The binder, a nanobody, covered a run of neighbouring β-strands on a SWIM zinc finger family protein from Lactiplantibacillus plantarum, with a polar loop at one edge of the patch and a short helix at the other. All structures and outcomes here came from computer prediction, and none was verified at the bench.

Target sequence: MDWEDYFPTAIAERGYDYYLQGYVTDLKRTKTQITAMVTGTQDYGVVIDLANGDFHGGACECPYANSHPYCKHMAAVLCQATAADKPASPGLFECGVGP

Starting nanobody: QVQLQESGGGLVQAGGSLRLSCAASGTTFIPFYDGWYRQAPGKERELVAGIFSYGRAYYADSVKSRFTISRDNAKNTVYLQMNSLKPEDTAVYYCAAIYRDYDFEDYWGQGTQVTVSS

The two are predicted to dock like this:
Amino acid sequence: MDWEDYFPTAIAERGYDYYLQGYVTDLKRTKTQITAMVTGTQDYGVVIDLANGDFHGGACECPYANSHPYCKHMAAVLCQATAADKPASPGLFECGVGP
Amino acid sequence: QVQLQESGGGLVQAGGSLRLSCAASGTTFIPFYDGWYRQAPGKERELVAGIFSYGRAYYADSVKSRFTISRDNAKNTVYLQMNSLKPEDTAVYYCAAIYRDYDFEDYWGQGTQVTVSS
């Protein structure tokens, strides 16, 4: 699943950092959705919507999501959800998206 | 087993209002998340509005300020108040719920048709 093109680079990078720090918990993937909790100022719920197994938006409890479609918490969840599908090659920024 | 049933759809003129309801049965738990989604013919299903268990609401840009999601925990029912309706809001509307108590399994209703005539 390719998702990084939907996110501003800085947001995706902050999300990757959150994923590396282990801030994503309770991750569950179904046919239609991915859910997780992400540590921030407080714990935030994240729901990622899937269409035919591909990223199709989502929602987050964080204040940033009130005015922006994509946040670092969603990016962190996507990093963790895709890491097992295609292990990252060595590099600065690789969240389960292959080379 | 959890069952979701949408109601309140129908035919309405542009500029009008509708209130959709989604009643959950088969559980006493309050969901982690409720979402309203819609699908127009030939399009993929899209998020319209979501509400988390602590009451934080999320809205798609296309419906922001016109639609309001709310939840009545005593009735185990989530609502979508749709104001200032436009023909492009015409779709089948689905509710979804995700329950932490059921290992974050998602449940979906069968949908209710909303048709907005010009």

Residues were numbered sequentially along each chain, without an antibody numbering scheme. At the start, the binder's CDR1 and CDR2 lay across the strands around target M37, V47 and A59, while CDR3 reached the loop around target K28 and T30. Framework residues added hydrogen bonds to target D49 and H56, among others. Each design made replacements in the best binder so far, called the working design, and was compared with it.

R56T, in CDR2, came out ahead in the prediction and became the working design. Arginine had packed on target E61 and hydrogen-bonded to its backbone, whereas threonine kept only the packing. Binder L47 now met target G58, and binder Y58 bonded to the backbone of target P69, so the gain may have come from the surroundings resettling.

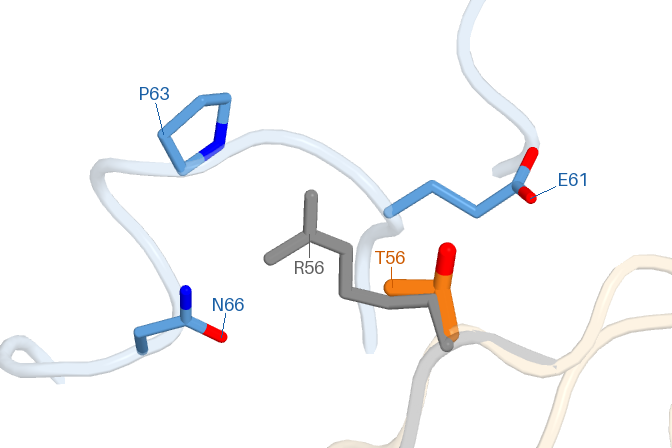
R56T near target E61, P63 and N66, with the old side chain gray, the new one orange and target residues blue. Dashes in these pictures mark polar contacts in a single prediction; some don't hold up in repeat predictions, and the text doesn't count them.

F32L in CDR1, together with R100D in CDR3, was strongly disfavored by the calculation and was dropped. The model could no longer place the binder reliably. F32 had rested on target M37 and G45, and R100 had formed a salt bridge with target D26. Either the lost ring or an acid facing another acid could have been responsible.

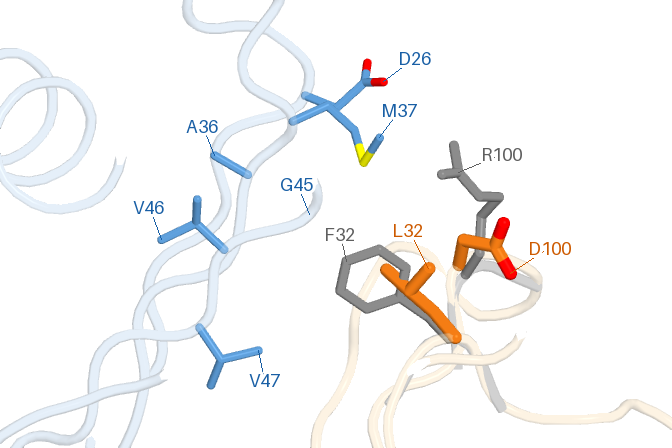
F32L and R100D, with target D26, M37 and G45.

The CDR3 replacement F104P outperformed the working design in silico and was kept. Proline lay against target K28, as phenylalanine had, and binder D106 gained packing on target T32, but binder D103 and E105 lost their salt bridges to K28. The contacts did not readily explain the gain; proline may have stiffened the loop in a useful shape.

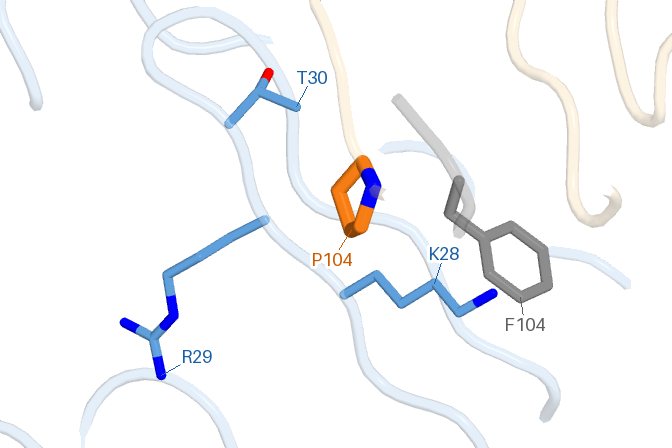
F104P beside target K28, R29 and T30, with the old binder laid onto the new pose.

With D106H, also in CDR3, the binder was far less likely to bind, by the model, and the change was discarded. Aspartate had hydrogen-bonded to target T30 and T32, while histidine bonded to target Q33 instead. Binder W108 lost its bond to T32, and binder P104 left target K28, suggesting that the ring was too bulky for this edge.

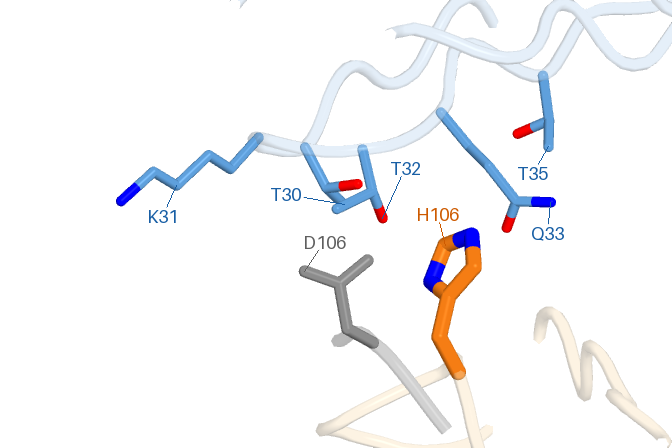
D106H with target T30, T32 and Q33.

The calculation favored Y54R, in CDR2, and it was carried forward. Tyrosine had made no lasting contact. Arginine hydrogen-bonded to the backbone of target D43 and formed a salt bridge with target E61, so a long, positive side chain appeared to suit this acidic corner.

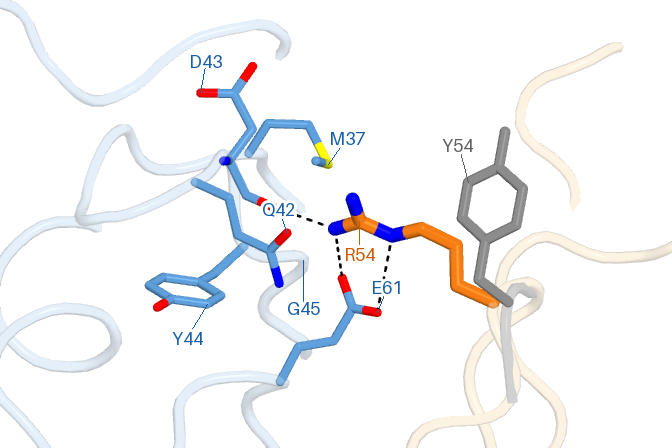
Y54R with target D43 and E61.

Y58F, further along CDR2, left the prediction about level and was not adopted. Tyrosine had packed on target A59, and phenylalanine touched target G58 and A65 as well. The hydroxyl seemed dispensable, although the wider contact brought no clear benefit.

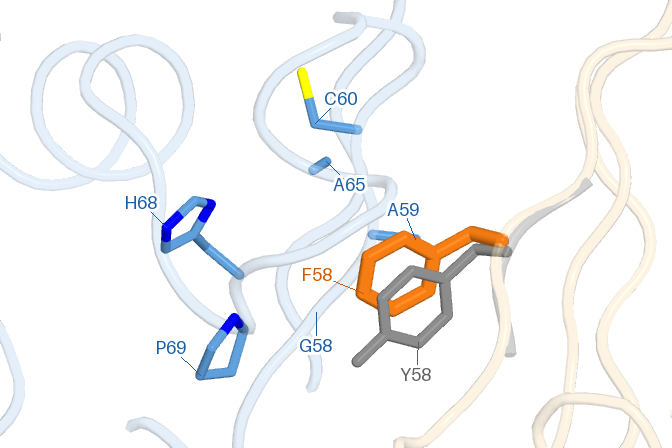
Y58F against target G58, A59 and A65.

F52E, in CDR2, fell far behind in the prediction and was rejected. The ring had spanned target G45, V47, A59, C60 and E61, and with glutamate no dependable binding position emerged. A charge was probably costly to bury on this largely nonpolar surface, especially beside the acidic E61.

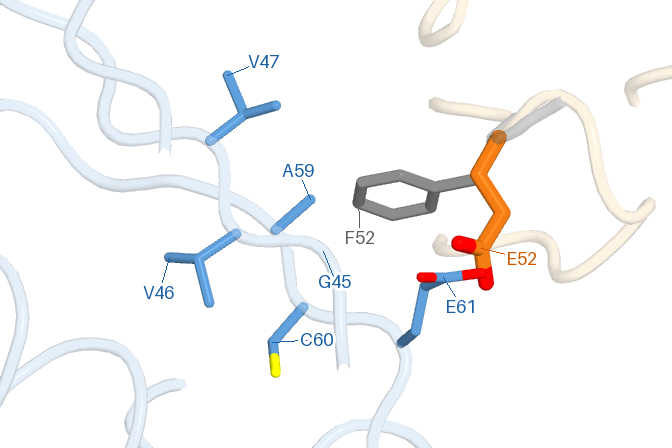
F52E laid onto the earlier design's pose, with target G45, V47, A59, C60 and E61.

A design combining the reversion R54Y with I98T in CDR3 underperformed in silico and was set aside. Tyrosine gave up arginine's links to target D43 and E61. Isoleucine had packed on target Q33, T35 and V47, whereas threonine hydrogen-bonded to Q33 and touched T35 but missed V47. The reversion undid an earlier gain, so the cost of I98T itself was unclear.

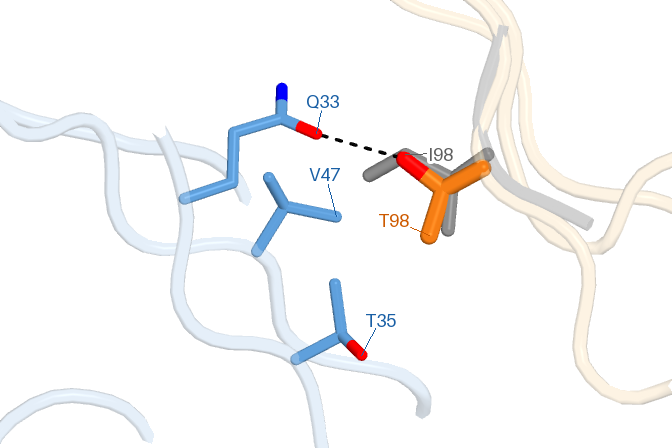
I98T with target Q33, T35 and V47.

D106Y was heavily disfavored by the calculation, and aspartate stayed. Tyrosine packed on target T30 and Q33 without aspartate's hydrogen bonds to T30 and T32. Binder W108 came away from T32, and binder P104 from target K28, again suggesting that a ring displaced its neighbours.

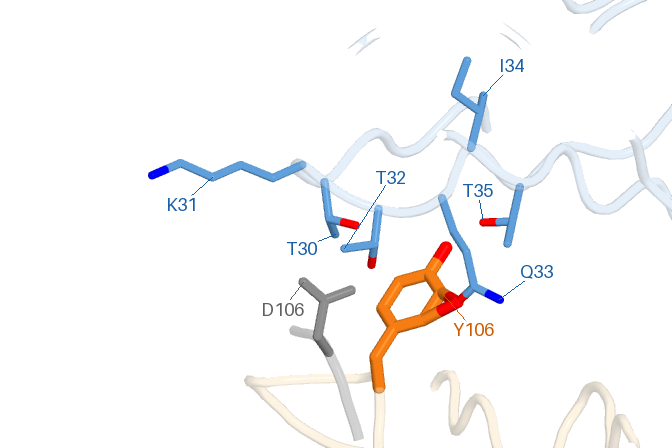
D106Y with target T30, T32 and Q33.

Pairing E105A with D106N in CDR3 made the binder less likely to bind, by the model, and neither was kept. Glutamate had only grazed target T30, and alanine made no stable contact. Asparagine retained the hydrogen bonds to target T30 and T32 and added Q33, but binder P104 slipped off target K28. Both replacements removed a negative charge, and their effects could not be separated.

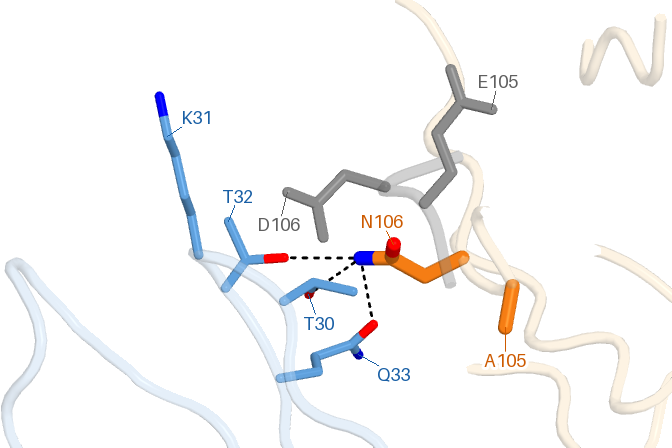
D106N and E105A near target T30, T32 and Q33.

T56K performed about the same in silico, so threonine remained. Lysine kept the packing on target E61 and added hydrogen bonds to target N66 and the backbone of E61 and C62. These may have done no more than offset the cost of ordering a flexible side chain.

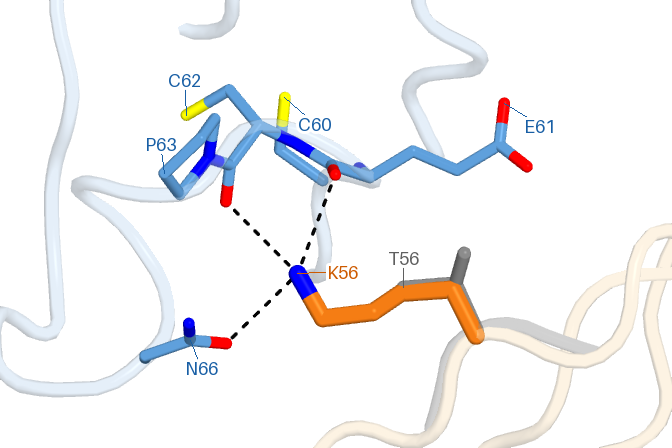
T56K with target E61, C62 and N66.

On its own, D106N came out behind in the prediction and was not retained. Asparagine still hydrogen-bonded to target T30 but exchanged T32 for Q33. It had kept the T32 bond in the paired design, which also fell behind, so that bond alone did not explain the result.

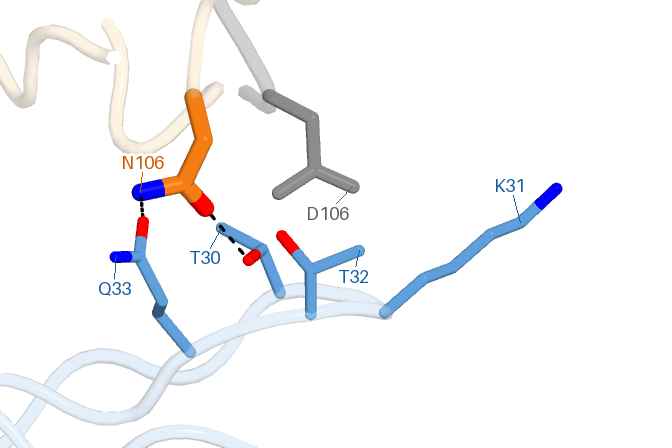
D106N with target T30, T32 and Q33.

A57H in CDR2 plus D106Q underperformed by a wide margin in silico, and both were dropped. Histidine, like alanine, merely brushed target N66. Glutamine bonded to target T32 and Q33 but left T30, while binder W108 and P104 lost their hold on target T32 and K28. This resembled the other large side chains at 106, though A57H could have contributed.

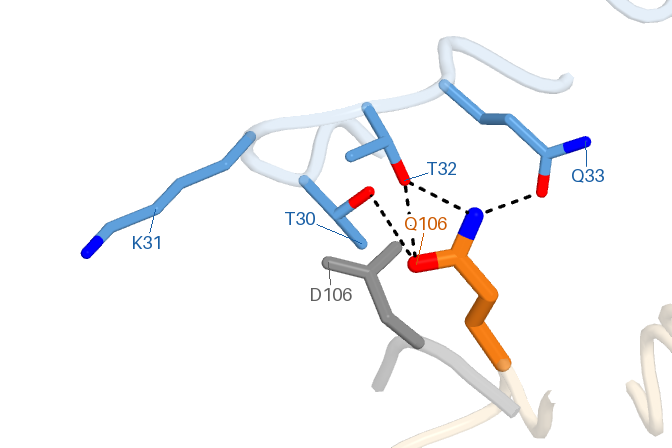
D106Q with target T30, T32 and Q33.

The model rated F32I far less likely to bind, and phenylalanine was retained. The ring had packed on target M37 and G45, but isoleucine found no consistent partner, and binder W108 lost its packing on target T32. Being hydrophobic was apparently not enough without the ring's reach and flat face.

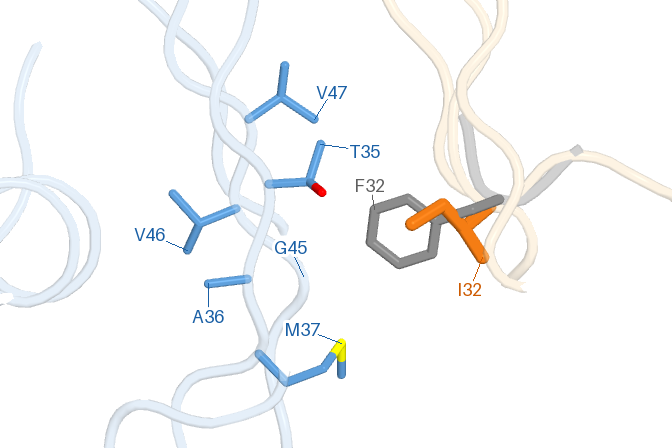
F32I with target M37, G45 and V47.

I98H was disfavored by the calculation and went no further. Histidine touched and hydrogen-bonded to target T35 but lost isoleucine's packing on target Q33 and V47. As with threonine, a polar side chain seemed a poor substitute for nonpolar contact reaching V47.

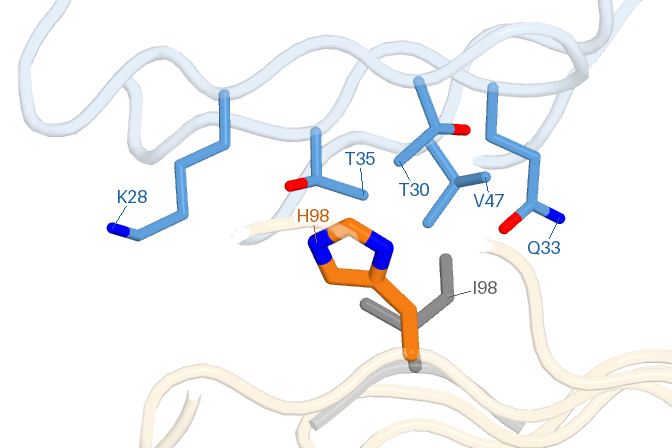
I98H with target Q33, T35 and V47.

T56S with P104R came out behind in the prediction, leaving the working design unchanged. Serine packed on target E61 as threonine had. Arginine lost proline's contact with target K28 and only skimmed T30. A more flexible loop, or a positive charge near K28, could have been the cause, but neither replacement was tested alone.

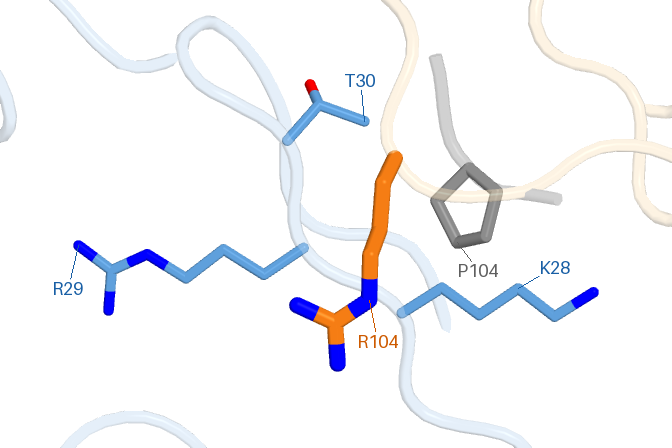
P104R near target K28, R29 and T30.

F32L by itself underperformed severely in silico and was discarded. Like isoleucine, leucine failed to hold phenylalanine's contacts with target M37 and G45. This supported a need for the ring, and meant that the earlier result with R100D could not be pinned on the charge reversal.

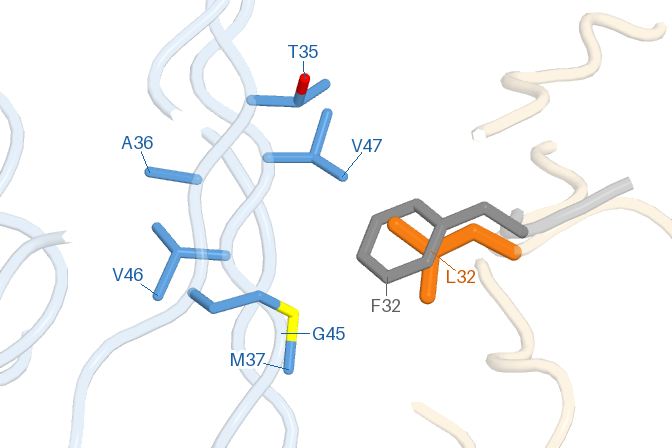
F32L with target M37, G45 and V47.

Y58W with D106T was favored by the calculation and became the working design. Tryptophan extended tyrosine's packing on target A59 to A65. Threonine hydrogen-bonded to target T30 and Q33 in place of T30 and T32, and binder W108 kept its hold on T32. Binder F32 shifted from target G45 toward T35 and V47, and binder Y37 lost its bond to Q33. A broader ring at 58 and a compact residue at 106 were both plausible contributors, but neither was isolated.

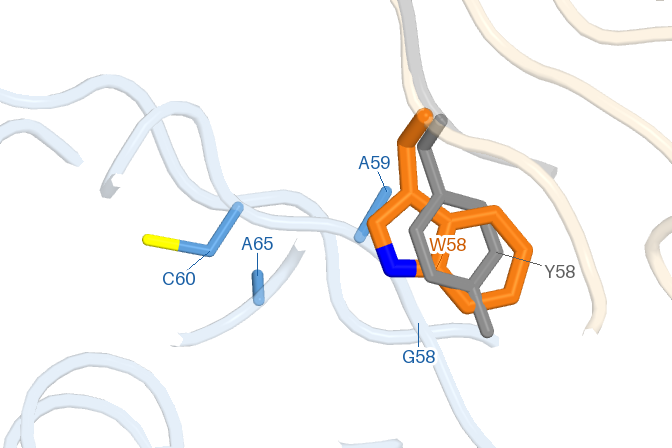
Y58W against target G58, A59 and A65.

That design was the best overall. Carrying Y54R, R56T, Y58W, F104P and D106T, it came out far ahead of the starting nanobody in the prediction, with a confidently modelled interface.

Final nanobody: QVQLQESGGGLVQAGGSLRLSCAASGTTFIPFYDGWYRQAPGKERELVAGIFSRGTAWYADSVKSRFTISRDNAKNTVYLQMNSLKPEDTAVYYCAAIYRDYDPETYWGQGTQVTVSS

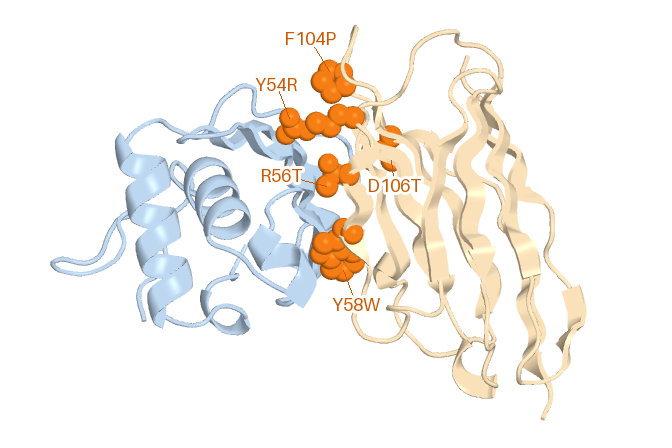
The final complex, with the target pale blue, the binder pale orange and side chains that differ from the start as orange spheres.

For this target, the predictions favored a nonpolar centre on the strands: phenylalanine at binder 32 against target M37, phenylalanine at 52 over target V47 and A59, and isoleucine at 98 reaching V47. Around it they favored arginine at 54 for target D43 and E61, an aromatic ring at 58 on target A59, and proline at 104 beside target K28. Binder R100, paired with target D26, and the framework contacts to target D49 and H56 were present in the best design but were never tested alone. Position 56 accepted threonine or lysine. Position 106 did best with a compact polar side chain, aspartate or, alongside W58, threonine, although asparagine fell short. The changes to avoid, by the model, were aliphatic residues at 32, an acid at 52, polar residues at 98, and large side chains at 106 that pulled binder W108 away from target T32.